Engineer: Which surface of the target does the binder cover?

Analyst: A helical stretch and a neighbouring strand of a darcynin family protein from Streptomycetaceae. The binder is a nanobody. All structures and outcomes here are computed predictions that no experiment has verified.

Engineer: The target sequence is: MTYTILLTCDFAPSWLAFSRAERKRYRAEHVLPVFARHAGRITARFYDSESFHAEFSDLIRLETERLEHYFLLIEELRDCPLLVEGHVELRESFIAVENGYRVIPEAVLGTPTDTAARRSTDKELI

The starting nanobody, numbered sequentially along its chain, is: QVQLVESGGGSVQAGGSLRLSCAASGQTSNIEMFGWFRQAPGKEREGVAALNTEYGTTYYADSVKGRFTVSLDNAKNTVYLQMNSLKPEDTALYYCAAMLDDDDEGSVNDFFQYWGQGTQVTVSA

Modelled complex:
């Protein structure tokens, strides 16, 4: 069973106030290592918004066979300086299952995610 | 666009050493990170070590810290994994992977886009 997770991120003014070079170094030192440690078990795809030019994605798509890999990755991300210092905030996660019309037991879903926003008719994220 | 070729695998006794090499060719100037991964039979693939090419930052799995060292030879576009004090549980197929720098052509970016075919490491008791 393959789980797909969509993470959305908000950028604080403090992050956008860094120079481009500072953001790239910060990403390389504190963010990329988290994804690298999990890359064998989680595939990550980064979507960049041109509106921010933030040197970090505002939408990340993760795929994994086991949700515990996602929970471990998220715990590591929450502990990295990027999130601890409040430069980026993880806003929402949305979890989907391949063949998602099959009901997932609530025990599996009850841990991770409520999708907060009803999407408009816009098809960008969905 | 990038090809990765691992070498240096083989059989050793526990306590021995091996040095793996991963030669990169093609459009290598855009590589931001190299990674070493391994997969033992019946297990999931796991990250072993990684190196950021711009800042020289290295990362290691807890199971290999102090025993394995990743390094880069920029002149040869070759990343190495020095494996010391090998244990039977290090037996696996070892893969090299590369992450390219951000590209502005508007497509999605996978974290590691290029992977080698793997080189076998076997550690006997």
């Amino acid at each position: 069973m393959t789980y797909t997770i969509l993470l959305t991120c908000d950028f604080a003014p403090s992050w956008l106030a860094f120079s481009r070079a500072e953001r790239k170094r910060y990403r390389a030192e504190h963010v990329l290592p988290v994804f690298a440690r999990h890359a064998g078990r989680i595939t990550a795809r980064f979507y960049d918004s041109e509106s921010f030019h933030a040197e970090f994605s505002d939408l990340i798509r993760l795929e994994t066979e086991r949700l515990e890999h996602y929970f471990l990755l998220i715990e590591e991300l929450r502990d990295c300086p990027l999130l601890v210092e409040g430069h980026v905030e993880l806003r929402e996660s949305f979890i989907a299952v391949e063949n998602g019309y099959r009901v997932i037991p609530e025990a599996v879903l009850g841990t991770p995610t409520d999708t907060a926003a009803r999407r408009s008719t816009d098809k960008e994220l969905i | 666009q990038v090809q990765l070729v691992e070498s240096g695998g083989g059989s050793v006794q526990a306590g021995g050493s091996l040095r793996l090499s991963c030669a990169a060719s093609g459009q290598t100037s855009n590589i931001e990170m190299f990674g070493w991964f391994r997969q033992a039979p019946g297990k999931e693939r796991e990250g072993v070590a990684a190196l950021n090419t711009e800042y020289g930052t290295t990362y290691y799995a807890d199971s290999v810290k102090g025993r394995f060292t990743v390094s880069l030879d920029n002149a040869k576009n070759t990343v190495y994994l020095q494996m010391n004090s090998l244990k039977p549980e290090d037996t696996a197929l070892y893969y090299c992977a590369a992450m390219l720098d951000d590209d502005d052509e508007g497509s999605v970016n996978d974290f590691f886009q290029y992977w080698g075919q793997g080189t076998q490491v076997t550690v006997s008791a």

What does M99I+V108N+N109E+F111G do?

Analyst: Predicted affinity is far lower, with no reliable pose. All four swaps are in CDR3. Binder F111 lies against target L32, F35, A36, A39 and F46, so glycine plausibly empties a hydrophobic patch, though the other swaps may contribute.

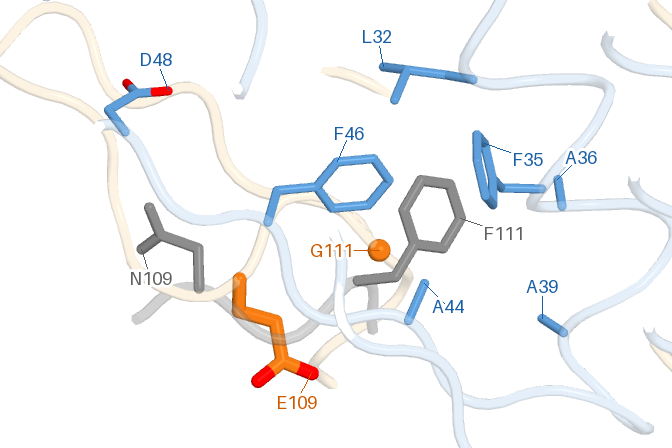
F111G and N109E near target L32, F35 and F46, with old side chains gray, new ones orange and target residues blue. These views use one predicted model apiece and draw its polar contacts as dashes; only those that persist from model to model count as bonds in the text.

Engineer: And A50R+N52I+Y55Q+M99F?

Analyst: It has lower predicted affinity and an uncertain placement. Glutamine removes the CDR2 ring resting on target K24, R25 and A28, while arginine adds bulk beside target A36. Either could hurt. The start remains our template.

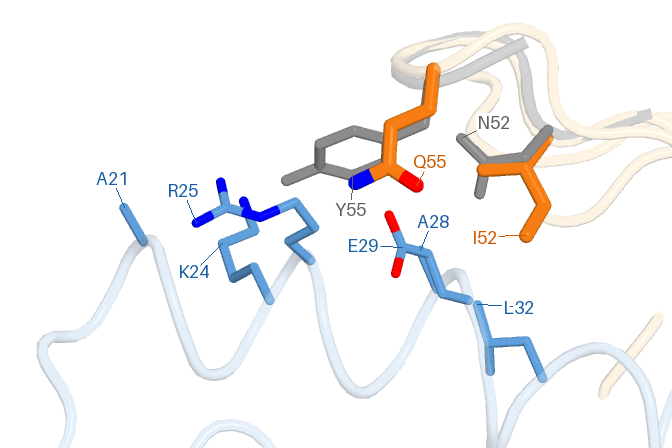
Y55Q and N52I, overlaid on the template, near target K24, R25 and A28.

Engineer: What about Y55R+N109Y+F112L?

Analyst: Predicted affinity is lower, and no pose is dependable. Binder R55 would bring positive charge toward target K24 and R25, and L112 replaces a ring covering target A36 and A39.

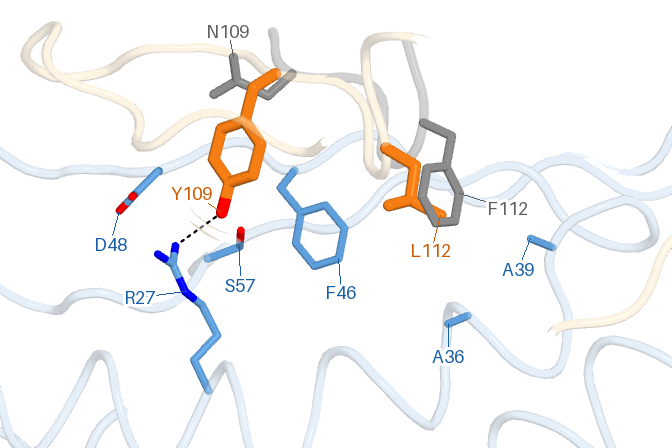
N109Y and F112L near target A36, A39 and F46.

Engineer: How does Y55F fare?

Analyst: Predicted affinity is higher, making this the template. The ring still touches target K24, R25 and A28. Those unchanged contacts don't explain the gain, though burying a ring without its hydroxyl may cost less.

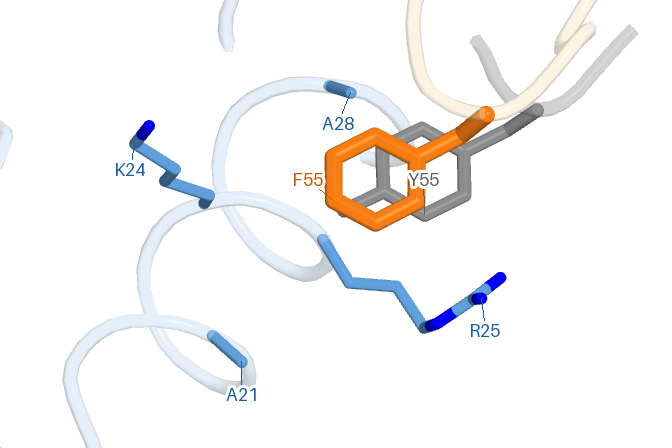
Y55F beside target A21, K24, R25 and A28.

Engineer: And V108S?

Analyst: The swap gives lower predicted affinity, without a trustworthy pose. Valine leans on target R45, and in this template serine apparently cannot replace that packing.

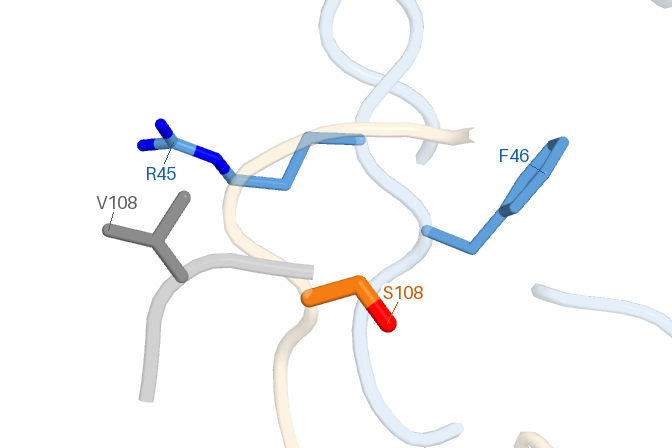
V108S, overlaid on the template, near target R45 and F46.

Engineer: What does D110S do?

Analyst: Predicted affinity is about the same, so the template stays. The salt bridge to target R45 gives way to glancing contact with A44 and R45, suggesting that this charge pair contributes little here.

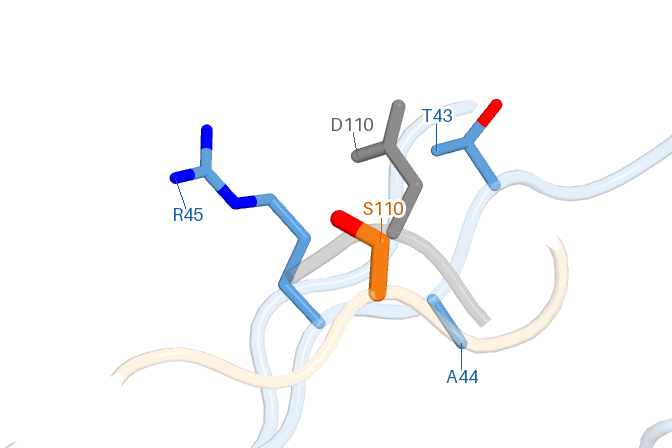
D110S beside target T43, A44 and R45.

Engineer: And D101E+D102P+N109V?

Analyst: This variant has higher predicted affinity and becomes the template. Binder N109 only grazes the target strand, whereas V109 makes a backbone hydrogen bond with target F46. Valine favors extended backbones, which may help the pairing. Positions 101 and 102 make no steady contact before or after, but could shape the loop, so the credit is unassigned.

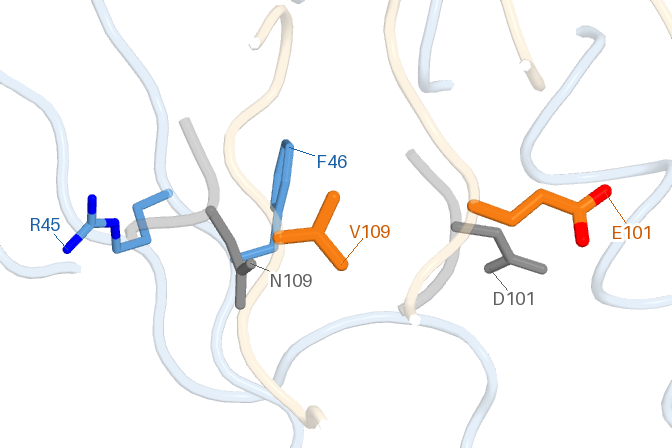
N109V and D101E, with target R45 and F46.

Engineer: What about T57V+D103S+V108S+F111V?

Analyst: Predicted affinity is higher, and all four swaps carry forward. Binder V57 presses against target E29, which threonine only brushes. S108 hydrogen-bonds to target R45 while still packing against R45 and Y47. V111 gives up target L32, A36 and A39 but keeps F35, F46 and the backbone bond to A44. Binder M33 and M99 gain contacts with target A36 and L32 respectively, and S103 makes none steadily.

Since V108S alone lowers predicted affinity in an earlier template, either the setting now suits serine or the other swaps outweigh its cost.

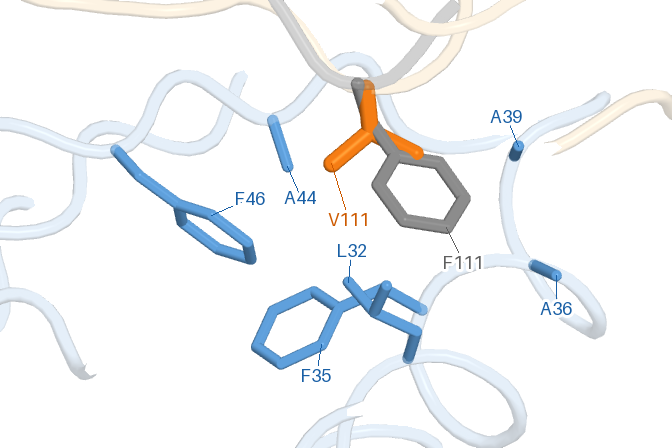
F111V among target L32, F35, A36, A39, A44 and F46.

Engineer: And A50V+F55V+S107T+V109I?

Analyst: Predicted affinity barely moves, and the template stands. Binder V55 trades target K24 and R25 for E29, while V50 gains packing against target A36, so the changes may cancel. T107 and I109 preserve the backbone bonds to target D48 and F46.

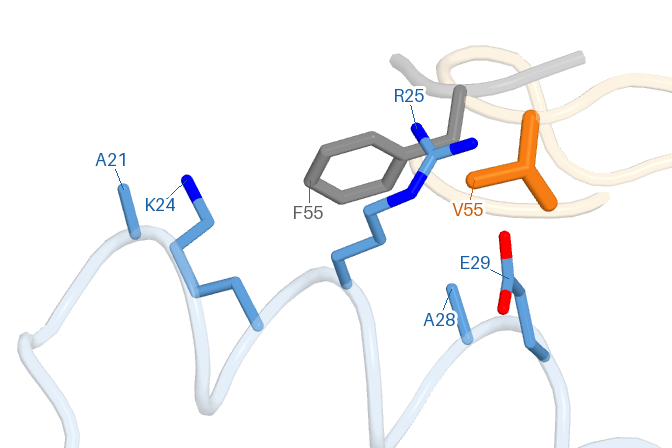
F55V near target K24, R25, A28 and E29.

Engineer: How about V57K+V109M+V111D?

Analyst: Predicted affinity is much lower, and the pose is unresolved. Lysine might suit target E29, but aspartate would put a charge against target F35 and F46. That costly burial is a likely cause, though it isn't isolated.

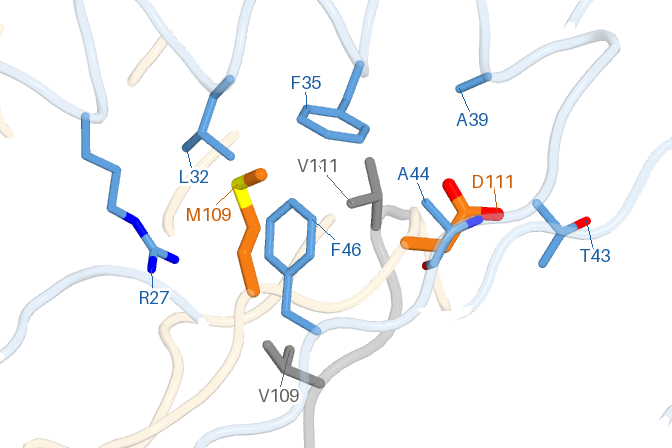
V109M and V111D, overlaid on the template, near target F35, A44 and F46.

Engineer: And G106P+D110S+F112L?

Analyst: The result is far lower predicted affinity. Binder G106 makes a backbone bond with target D48, which proline, rigid and lacking an amide hydrogen, loses. S110 hydrogen-bonds to target R45 in place of the salt bridge, and L112 still covers target A36 and A39. The lost backbone bond is the clearest suspect.

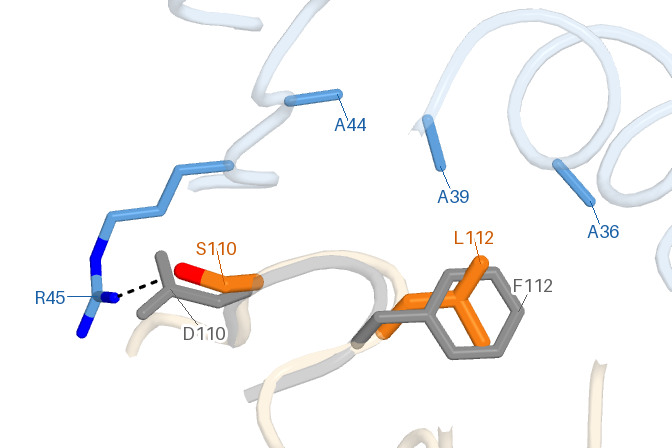
F112L and D110S near target A36, A39 and R45.

Engineer: What does G106Y+S107Y+S108L do?

Analyst: Predicted affinity is much lower. Binder Y107 and L108 rest on target Y47, but both backbone bonds to target D48 disappear, along with the hydrogen bond to target R45. Bulky side chains seem to disturb the loop's fit against the strand.

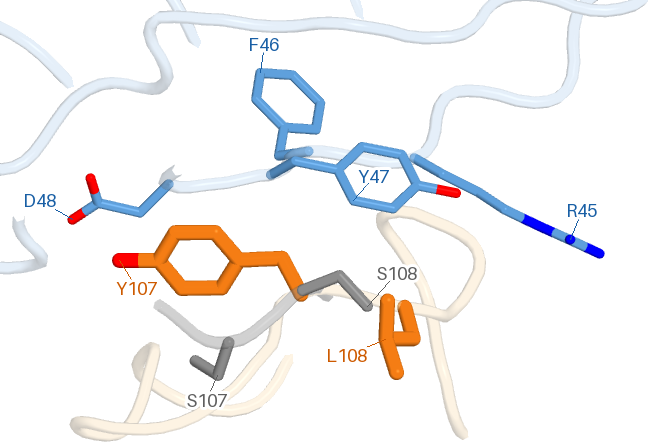
S108L and S107Y beside target R45, F46, Y47 and D48.

Engineer: And M33W+E54K+V57T+D110P?

Analyst: This has far lower predicted affinity and no credible pose. Binder E54 pairs with target K24, so lysine would turn attraction into repulsion. Tryptophan in CDR1 may crowd target L32 and A36, and proline may distort CDR3 as it removes the salt bridge to target R45.

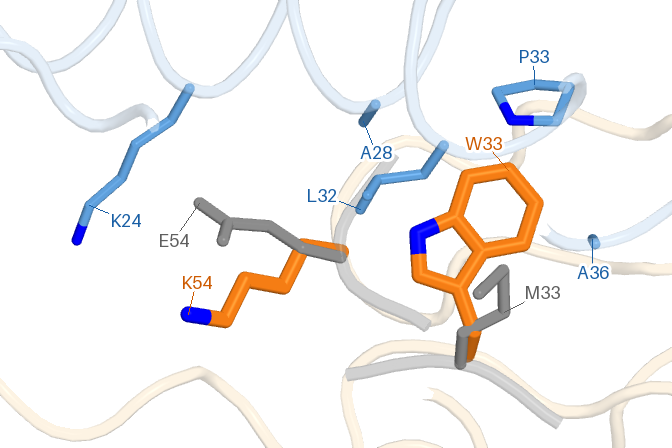
M33W and E54K near target K24, L32 and A36.

Engineer: How does E54A+V57N+P102N+V109N fare?

Analyst: Predicted affinity ends up far lower. The binder loses E54's salt bridge to target K24, most of V57's contact with target E29, and the packing P102 has in this template against target R27. N109 keeps the backbone bond to target F46 but loses its packing, so that bond alone seems insufficient.

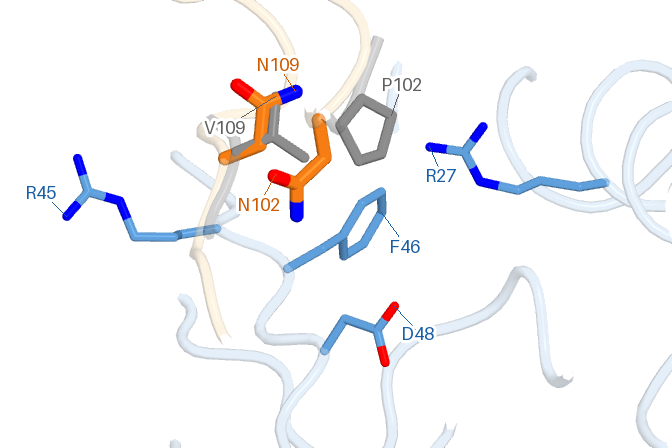
V109N and P102N near target R27, R45 and F46.

Engineer: And E32R+F55A+G106S+F112L?

Analyst: Predicted affinity is much lower, with no convincing placement. Binder E32 forms a salt bridge with target R27, which arginine would repel. Alanine strips away the ring at 55, and serine restricts the backbone beside target D48. Their separate effects are unknown.

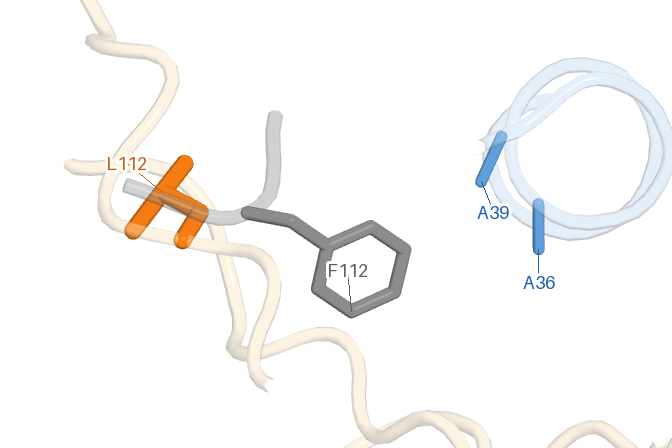
F112L beside target A36 and A39.

Engineer: What about Y59H+D110S+F112W?

Analyst: It gives far lower predicted affinity. Binder 59 shifts from target R37 to P33, and S110 hardly reaches target R45. W112 still covers target A36 and A39, but binder M33 and F37 lose contact with target A36 and G40 respectively. The larger ring may displace its neighbours.

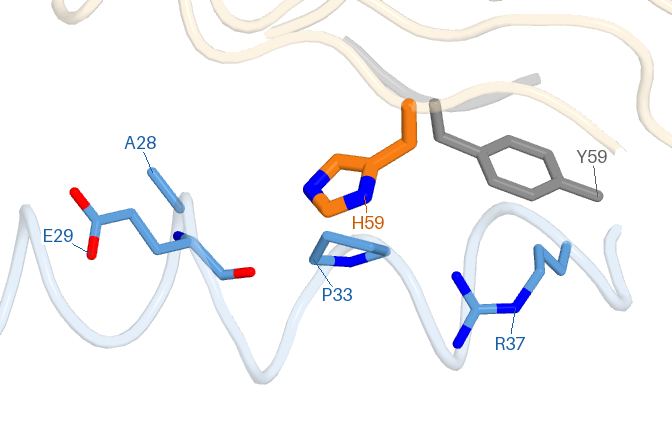
Y59H near target A28, E29, P33 and R37.

Engineer: And E32S+Y59L+V109L?

Analyst: Predicted affinity is essentially unchanged, so the template holds. Binder S32 loses the salt bridge to target R27, but binder E101 takes it up, perhaps compensating. L59 moves from target R37 to P33, and L109 keeps both packing and the backbone bond with target F46.

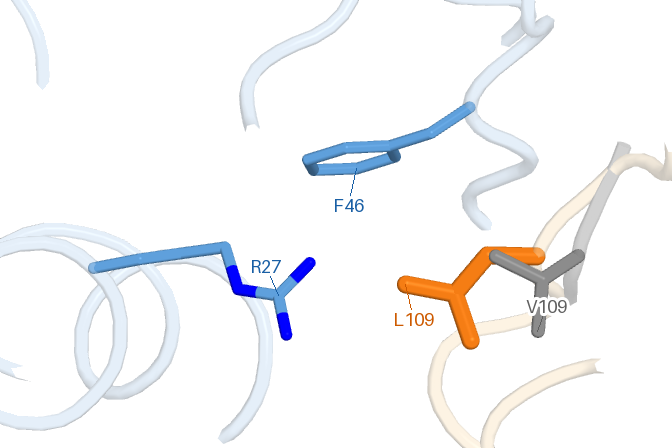
V109L with target R27 and F46.

Engineer: Which design comes out best?

Analyst: The one carrying Y55F+T57V+D101E+D102P+D103S+V108S+N109V+F111V. Its predicted affinity is far higher than the start's, although the modelled interface is only moderately certain.

Its sequence is: QVQLVESGGGSVQAGGSLRLSCAASGQTSNIEMFGWFRQAPGKEREGVAALNTEFGVTYYADSVKGRFTVSLDNAKNTVYLQMNSLKPEDTALYYCAAMLEPSDEGSSVDVFQYWGQGTQVTVSA

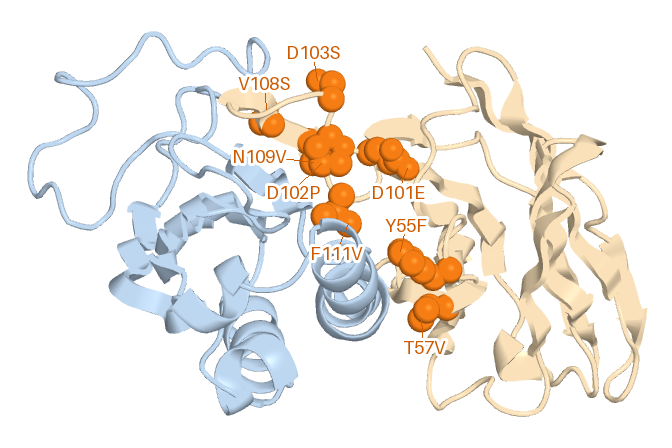
The whole final complex, with the target pale blue, the binder pale orange and side chains that differ from the start as orange spheres.

Engineer: What does this target want from a binder?

Analyst: The predictions favor a CDR3 lying along the target strand, with backbone bonds from binder 106 and 107 to target D48, 109 to F46, and 111 to A44. That goes with glycine at 106, serine or threonine at 107, and valine, isoleucine or leucine at 109. Serine at 108 appears to depend on its setting.

They also favor hydrophobic cover: valine or phenylalanine at binder 111 against target F35 and F46, phenylalanine at 112 over A36 and A39, and methionines at 33 and 99 around L32. Phenylalanine beats tyrosine at binder 55, and valine at 57 fits against target E29. Acidic side chains suit target K24 and R27, although the partners can vary.

The predictions argue against bulk across binder 106 to 108, glycine or charge at 111, replacing F112, and positive charges facing target K24 or R27. Those warnings come from combined swaps, so each remains an inference.